Researcher: The nanobody covers a patch of helices, strands and loops on the CCA tRNA nucleotidyltransferase of Erysipelothrix sp., where tyrosines and aliphatic side chains lie among polar and charged groups.

The target sequence is: MSLLLSYLTSIEEETYLVGGAVRNYLLGLEYQDIDIVTKMKPQQVIDSFKDLEIDTKGVTFGNVKIYFDERWISITTFRKDFYKHHNRYPYKVEFVDTLEEDLMRRDFRVNTICYHQNRGIVDLLDGQKDLDCMLLTTVQDSVQSVQEDPLRMFRALRFCCQYNFDLSHELLVAIRNHHKLIQTISLNLTNEEKRLMKQGKYFSEKRKQYPNLFKIIYI

The starting nanobody is: QVQLQESGGGLVAAGGSLRLSCAASGNNFNRYVFGWYRQAPGKERELVASIMLFDFTNYADSVKGRFTISRDNAKNTVYLAMASLKPEDTAVYYCAAANVFSVGGRADNEEDYAYWGQGTQVTVSS

Predicted complex (target, then binder):
């Protein structure tokens, strides 16, 4: 990992480790997925790894995956997403020039803590505060966030079950008031989130803490 | 707040090996970066090795290839494995820590480390 981040940063200084790896490391938990976000455009990323196995299925959304050190690593170009009514997938993405612009599209503030090879921790949206409180808060307005991607309602409960987060009041209310949007999500995706919730260390505790929410989302 | 306690120092013959341990107590071990410093008699304290987030390491030129810094997050412990020891490695060795959110994610200078252990003596005989 250090060699990969160092290599990419030598090509494009605006390159960061982001998401679950940074969050879990700071919580003292294991992490599996490596997510890198960069100012590099997708073709530049592809050209930088010609000797490796590459997955370009997500290239229209700025994502390139490389097979490195016996794992798939996600490298995503800074982007801004545009949504239509209640559609969890953006109809358009635009590549942007700044990390802050890219972070605004992400789900939860705790997932926006970044690591830079030379700058260390970069925490533009104050995810540290939420992490200290074990609080799950959306980056954008919570109603807007769940309307853009209704799967986030399941992901919020999953993170509570896996990591012992509490839902912010605004997110709790947004889920309760907009839960019917789950009907727009494929059964395959929701069943996977439910499976991961049940495997979470705090599943029983969180089901007792949020009984009405689990009744409308989990069942 | 973190409290640091070093152990593993002692007398060793030149060419020998030692492993220093730094036990960290307190909350949020994984929010700290760590360094080993040493101070020989009559000299300024100097960085020996540091370990940053995701186990990125740095070494002083005088110890590179002979010393290894590591951390065990399950045991809240930082180690300095010292091999091929020389008489000039004789010093008091200090464990130091910095909170990554307080120092902007890097601890490049001695002054960045807010927390220090008591030190452990390493003596290398010729």
């Amino acid at each position: 990992m250090s060699l990969l981040l160092s290599y990419l940063t030598s090509i494009e200084e605006e390159t960061y480790l982001v998401g679950g790896a940074v969050r879990n490391y700071l919580l003292g938990l294991e992490y599996q997925d490596i997510d890198i976000v960069t100012k590099m455009k997708p073709q530049q990323v592809i050209d930088s790894f010609k000797d490796l196995e590459i997955d370009t299925k997500g290239v229209t959304f700025g994502n390139v995956k490389i097979y490195f050190d016996e794992r798939w690593i996600s490298i995503t170009t800074f982007r801004k997403d545009f949504y239509k009514h209640h559609n969890r997938y953006p109809y358009k993405v635009e590549f942007v020039d700044t990390l802050e612009e890219d972070l605004m599209r992400r789900d939860f503030r705790v997932n926006t803590i970044c690591y830079h090879q030379n700058r260390g921790i970069v925490d533009l949206l104050d995810g540290q505060k939420d992490l200290d409180c074990m609080l799950l808060t959306t980056v954008q307005d919570s109603v807007q966030s769940v309307q853009e991607d209704p799967l986030r309602m399941f992901r919020a409960l999953r993170f509570c079950c896996q990591y012992n987060f509490d839902l912010s009041h605004e997110l709790l209310v947004a889920i309760r008031n907009h839960h019917k949007l789950i009907q727009t999500i494929s059964l395959n995706l929701t069943n996977e989130e439910k499976r991961l919730m049940k495997q979470g260390k705090y599943f029983s505790e969180k089901r007792k803490q949020y009984p009405n929410l689990f009744k409308i989302i989990y069942i | 707040q973190v409290q640091l306690q070093e152990s593993g120092g002692g007398l060793v013959a030149a060419g020998g090996s030692l492993r220093l341990s730094c036990a960290a107590s307190g909350n949020n071990f994984n929010r700290y970066v760590f360094g080993w410093y040493r101070q020989a008699p009559g000299k300024e304290r100097e960085l020996v090795a540091s370990i940053m987030l995701f186990d990125f390491t740095n070494y002083a030129d005088s110890v590179k290839g002979r010393f290894t810094i590591s951390r065990d997050n399950a045991k809240n412990t930082v180690y300095l494995a010292m091999a091929s020891l020389k008489p000039e490695d004789t010093a008091v060795y200090y464990c130091a820590a910095a909170n990554v959110f307080s120092v902007g994610g890097r601890a490049d200078n001695e002054e960045d480390y807010a927390y220090w252990g008591q030190g452990t003596q390493v003596t290398v005989s010729s």

How do the two meet?

Modeller: All structures and binding changes here are computed from predicted interfaces, not measured. Numbering runs sequentially along each chain, with no antibody scheme.

In the binder's CDR1, N30 rests on target L26 and G28, while R31 reaches L131 and D132. CDR2 sets L53, F54 and F56 around target Y115. In CDR3, V100 and F101 cover target I121, and R106 meets N118 and R119. Each trial is compared with the reference, the best design so far.

Researcher: What does R31K/L53V/G105R do to the starting design?

Modeller: Computed binding goes down. K31 keeps the salt bridge to target D132 but leaves L131, and the shorter V53 keeps target Y25 and Y115 but leaves I121. R105 only grazes the target, as glycine does, while binder R106 loses its contacts with N118 and R119. Binder M52 and F56 gain some packing, apparently too little to compensate. No single replacement can be blamed.

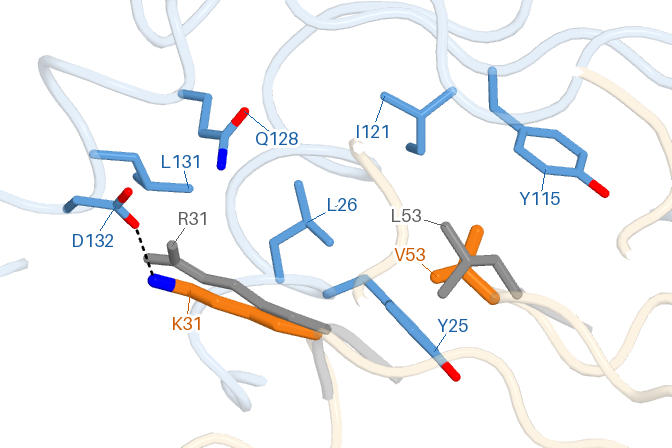
L53V and R31K near target Y25, Y115, I121, L131 and D132, with old side chains gray, new ones orange and target residues blue. Throughout, dashed lines are the polar contacts of just the one model drawn; the discussion ignores those that don't recur across predictions.

Researcher: How does F56N fare?

Modeller: It is predicted to be helpful and becomes the reference. The phenylalanine lies against target S2 and Y115, whereas asparagine just brushes S2. Less contact does not explain a gain, though a small polar group may suit this spot better than a hydrophobic ring.

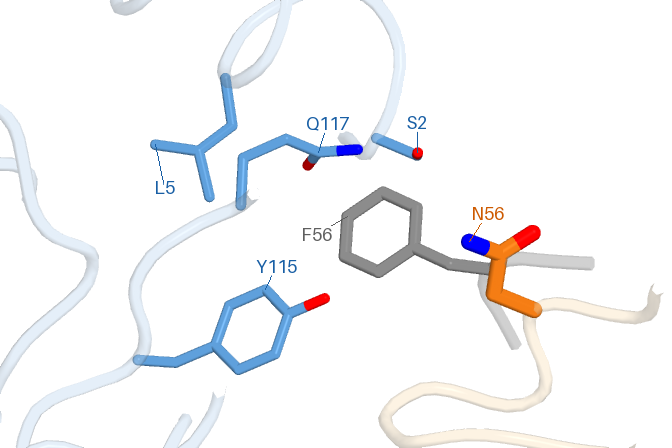
F56N beside target S2, L5, Y115 and Q117.

Researcher: With N56 in place, what about F54I?

Modeller: It scores far below the reference. The CDR2 phenylalanine spans target M1, L17, V22, Y25, Y31 and Y115, and its backbone hydrogen-bonds to Y25. Isoleucine retains only M1 and L17. Although binder R31 and N56 gain hydrogen bonds, a branched aliphatic group seems a poor substitute for a flat ring among these tyrosines.

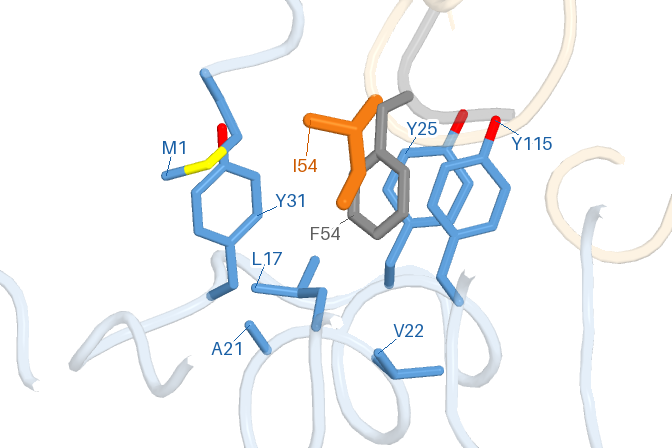
F54I among target M1, L17, V22, Y25, Y31 and Y115.

Researcher: And M52Q/A98G/G104R?

Modeller: Computed binding goes up, and all three replacements enter the reference. Q52 in CDR2 and R104 in CDR3 merely skim the target, and position 98 has no lasting contact either way. The clearer changes lie elsewhere: binder N30 settles against target Y25 and hydrogen-bonds to its backbone, R31 bonds to the backbone of target L26, and F54 loses its bond to Y25. The benefit may come from the loops resettling, but no one replacement can take the credit.

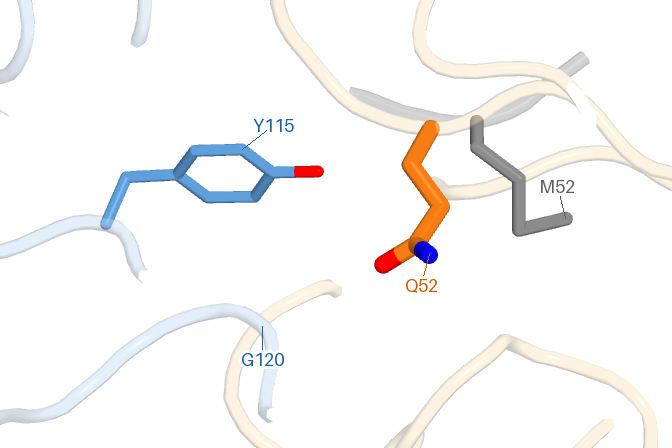
M52Q near target Y115 and G120.

Researcher: What comes of R31H/L53M/N99Y?

Modeller: The combination is predicted to be deleterious. H31 still holds target L26 but loses L131 and the D132 salt bridge, as expected for a shorter, mostly uncharged side chain. M53 adds target L26 to leucine's contacts, Y99 in CDR3 hydrogen-bonds to target Q128, and binder N30 gains a bond to the L26 backbone. Losing the arginine may outweigh these additions, though the trial does not separate them.

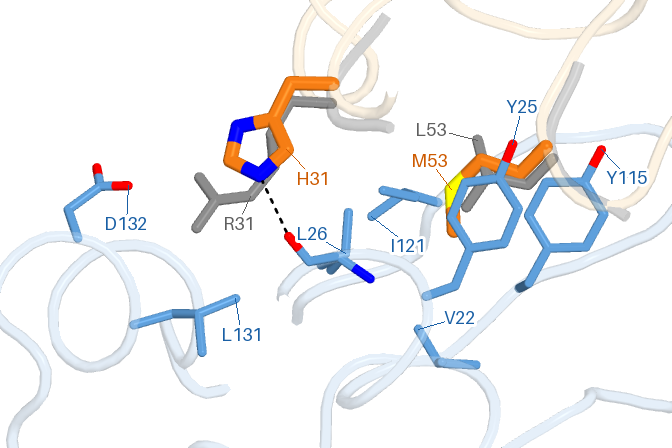
L53M and R31H with target Y25, L26, Y115, L131 and D132.

Researcher: What is the prediction for N109R?

Modeller: It is predicted to be neutral, so the reference keeps N109. Neither side chain at this CDR3 position stays in touch with the target, which probably leaves the new charge without a partner. Binder R106 loses its packing against target N118 at no evident cost.

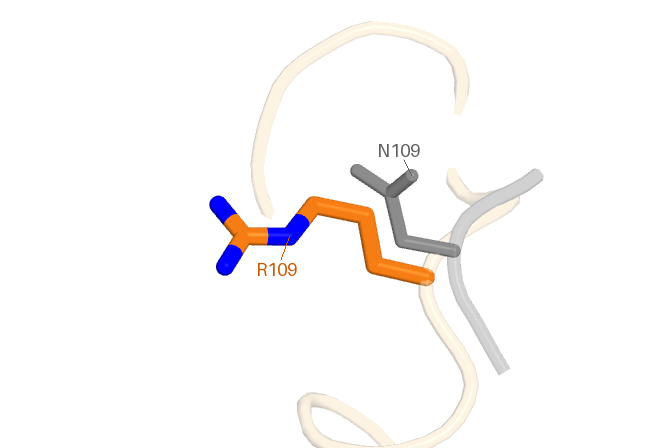
N109R, with no target residue close enough to draw.

Researcher: How about L53Y?

Modeller: Computed binding goes down sharply. Tyrosine keeps leucine's contacts with target Y25, Y115 and I121 and adds L26. However, binder N30 loses its packing and hydrogen bond with Y25, and N56 loses a hydrogen bond to target Q117. The bulkier ring plausibly fits only by displacing its neighbours, so extra contact at one position can cost the interface as a whole.

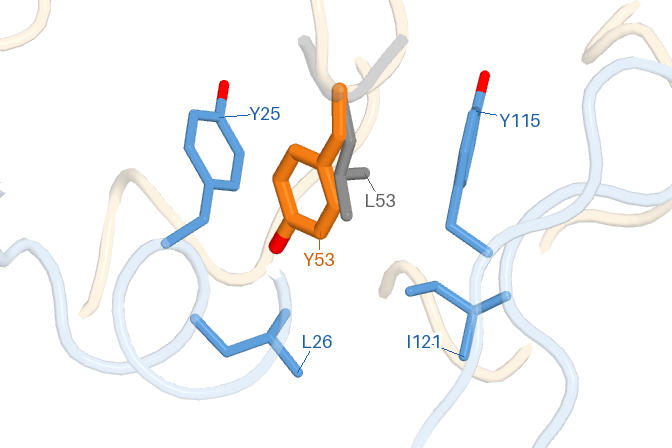
L53Y against target Y25, L26, Y115 and I121.

Researcher: Where does R31V/R106N land?

Modeller: It scores below the reference. Valine just grazes target L26, giving up arginine's hydrogen bond there, the packing on L131 and the D132 salt bridge. N106 loses the hydrogen bond and packing with target N118, and binder F54 slips off target A21. Both replacements shorten a long, positive side chain, and either could account for the decline.

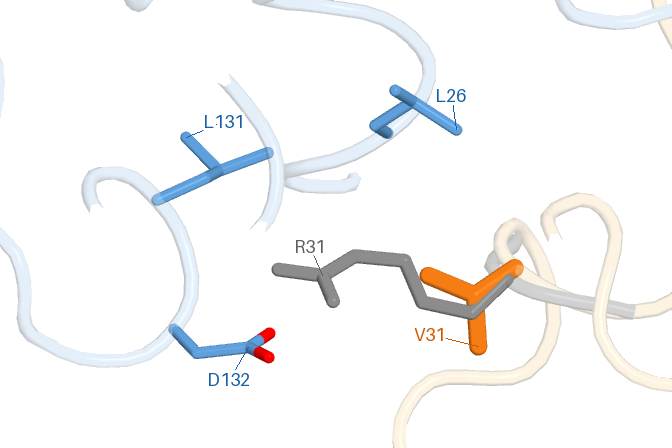
R31V beside target L26, L131 and D132.

Researcher: And A107G?

Modeller: It is predicted to be harmless, with no real gain, and is not kept. This CDR3 position has no persistent target contact with or without its methyl group. Elsewhere, binder Q52 gains packing on target Y115 while N30 loses its bond to the Y25 backbone, changes that may be minor or may cancel.

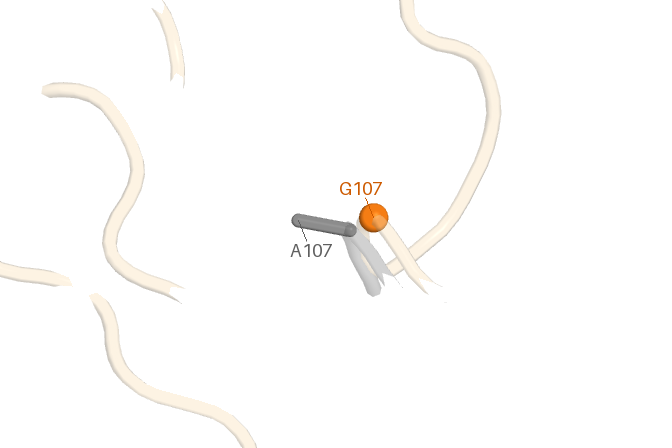
A107G, with no target residue near enough to show.

Researcher: What happens with N30T/L53R?

Modeller: The pair is predicted to be very harmful. In the reference, N30 meets target Y25 and G28, and L53 sits against Y25, Y115 and I121. The variant cannot be placed reliably on the target, so its contacts are unknown. A long, charged arginine in that largely hydrophobic site is a plausible cause, but threonine may contribute.

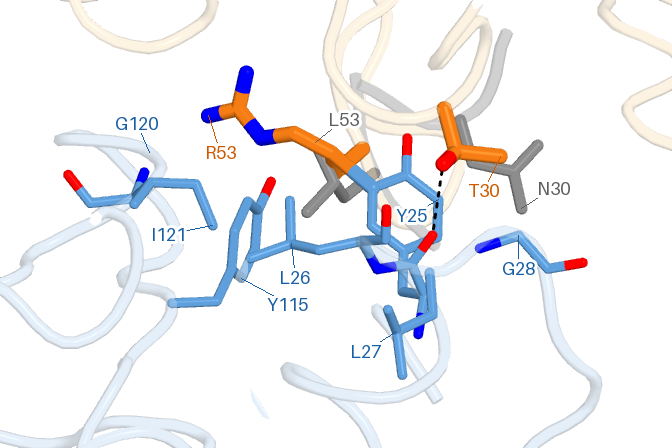
L53R and N30T with target Y25, L26, G28, Y115 and I121.

Researcher: What about L53P/S102E?

Modeller: It scores above the reference, and both replacements are carried forward. Proline keeps the packing on target Y25 and Y115, gives up I121, and gains a hydrogen bond from its backbone to Y115. Binder F54 also lets go of target M1. Proline's compact ring restricts the backbone and may hold CDR2 in a suitable shape. Position 102 in CDR3 has no stable contact before or after, but a contribution from glutamate cannot be excluded.

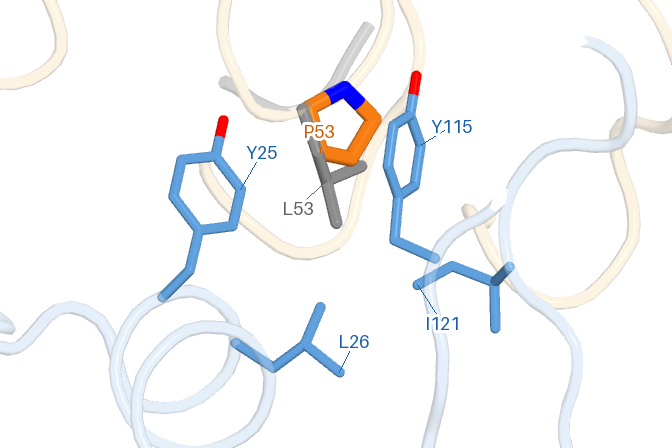
L53P near target Y25, L26, Y115 and I121.

Researcher: On that background, how does F54L/V100A do?

Modeller: Computed binding goes down a long way. L54 still reaches target L17, Y25, Y31 and Y115 but misses V22, and neighbouring P53 loses its packing on Y115. In CDR3, alanine hardly reaches target I121, which valine covers. Both replacements remove hydrophobic bulk, probably loosening the fit in two places.

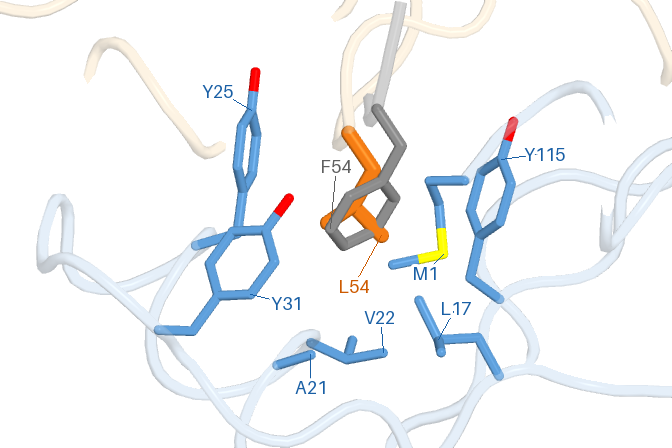
F54L among target L17, V22, Y25, Y31 and Y115.

Researcher: And F54L/D55L?

Modeller: This is predicted to be strongly deleterious. L54 again misses target V22, and L55 loses aspartate's faint contact with target S2. Binder P53 stops packing on Y115, and N30 loses its bond to the Y25 backbone. Two large drops sharing F54L suggest that leucine fills this site poorly, although neither trial tests it alone.

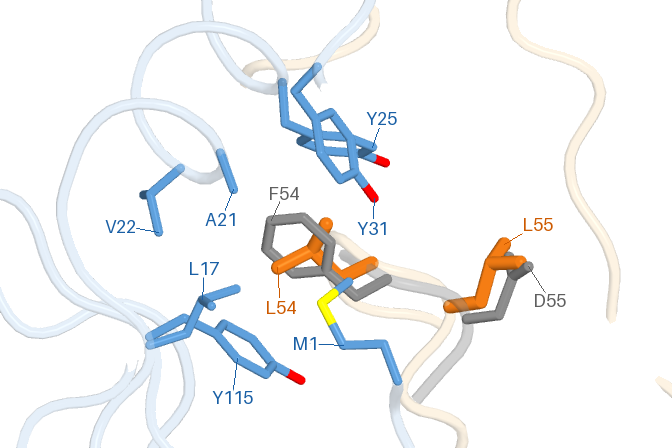
F54L and D55L with target L17, V22, Y25, Y31 and Y115.

Researcher: What does F101L/G105L do?

Modeller: The variant scores far below the reference. F101 stretches across target L26, I113, I121, D123 and Q128, of which leucine keeps only Q128. G105 makes a backbone-to-backbone hydrogen bond with target R119, while L105 lacks it and just brushes N118. CDR3 thus loses both a broad aromatic contact and a close approach that glycine may permit, and their shares of the cost are unknown.

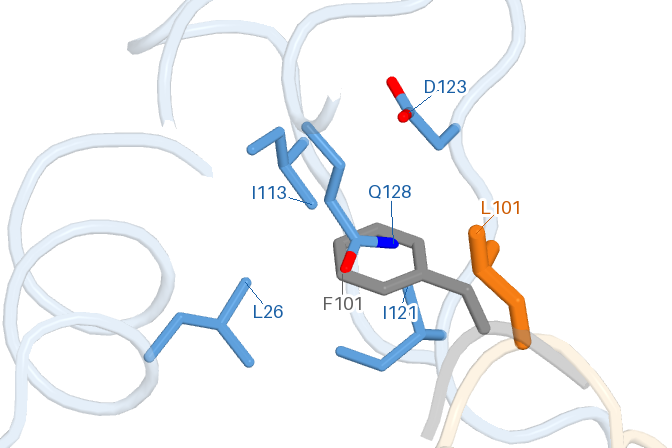
F101L beside target L26, I113, I121, D123 and Q128.

Researcher: How does N30L/F54V/F101M compare?

Modeller: It is predicted to be severely harmful. No dependable binding arrangement emerges, so new contacts cannot explain it. The replacements remove the amide beside target Y25 and the rings that cover target V22 and I113, and smaller or more flexible groups presumably cannot stand in for those rings.

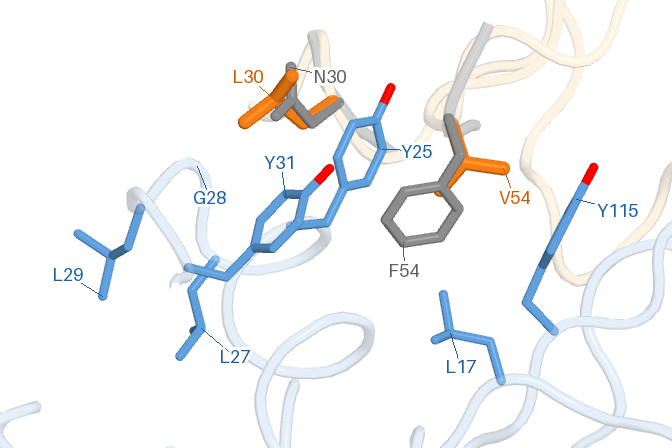
F54V and N30L, laid onto the earlier design's pose, near target L17, Y25, G28, Y31 and Y115.

Researcher: And R31L/P53S/F54W?

Modeller: Computed binding goes down steeply, and the nanobody's position is again too uncertain to assign contacts. Leucine cannot form the salt bridge to target D132, serine lacks proline's rigidity, and tryptophan may be too large for phenylalanine's site. Any of these could contribute, and the reference stays.

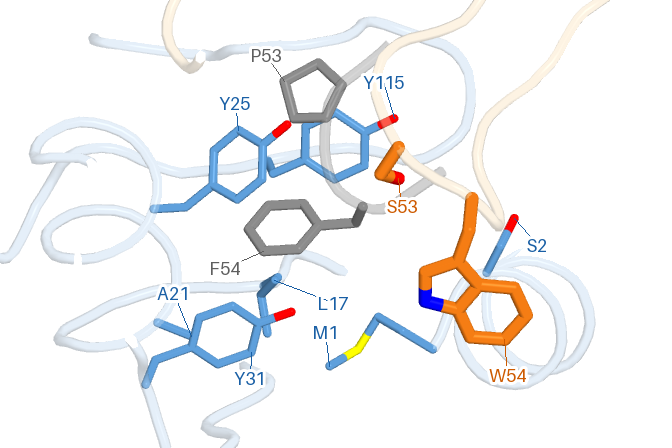
F54W and P53S, laid onto the earlier design's pose, near target L17, Y25, Y31 and Y115.

Researcher: Which design is best overall?

Modeller: The one carrying M52Q/L53P/F56N/A98G/S102E/G104R. It scores far above the start, and its interface is confidently predicted.

Its sequence is: QVQLQESGGGLVAAGGSLRLSCAASGNNFNRYVFGWYRQAPGKERELVASIQPFDNTNYADSVKGRFTISRDNAKNTVYLAMASLKPEDTAVYYCAAGNVFEVRGRADNEEDYAYWGQGTQVTVSS

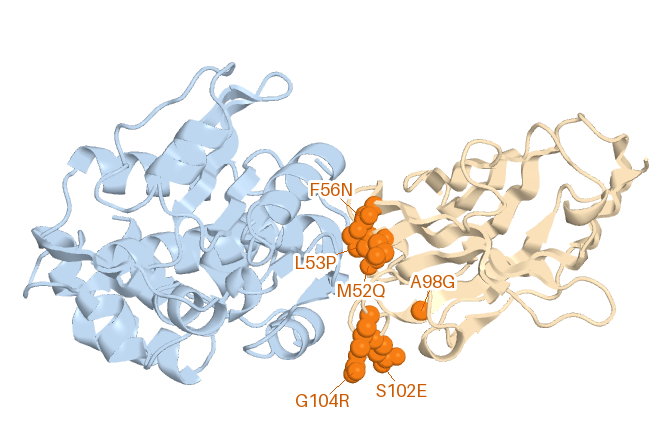
The whole final complex, with the target pale blue, the binder pale orange and side chains that differ from the start as orange spheres.

Researcher: So what does this target want from a binder?

Modeller: The predictions favor two aromatic anchors: F54 among target L17, V22, Y25, Y31 and Y115, and F101 across target L26, I113, I121, D123 and Q128. The evidence is firmer for F54, which is also replaced on its own. Beside it they favor a compact residue at 53, with proline in the best design, and asparagine over phenylalanine at 56, where it ends up hydrogen-bonding to target Y115 and Q117.

Around that core, the favored design keeps a long, positive R31 reaching target L26, L131 and D132, a polar N30 on Y25, a hydrophobic V100 on I121, and G105 against the R119 backbone, though these preferences rest on combined replacements. Positions 107 and 109 tolerate the changes tried. The predictions argue against bulk at 53, aliphatic substitutes for either phenylalanine, and shortening R31, and they do not reward added contacts that come at the expense of neighbouring ones.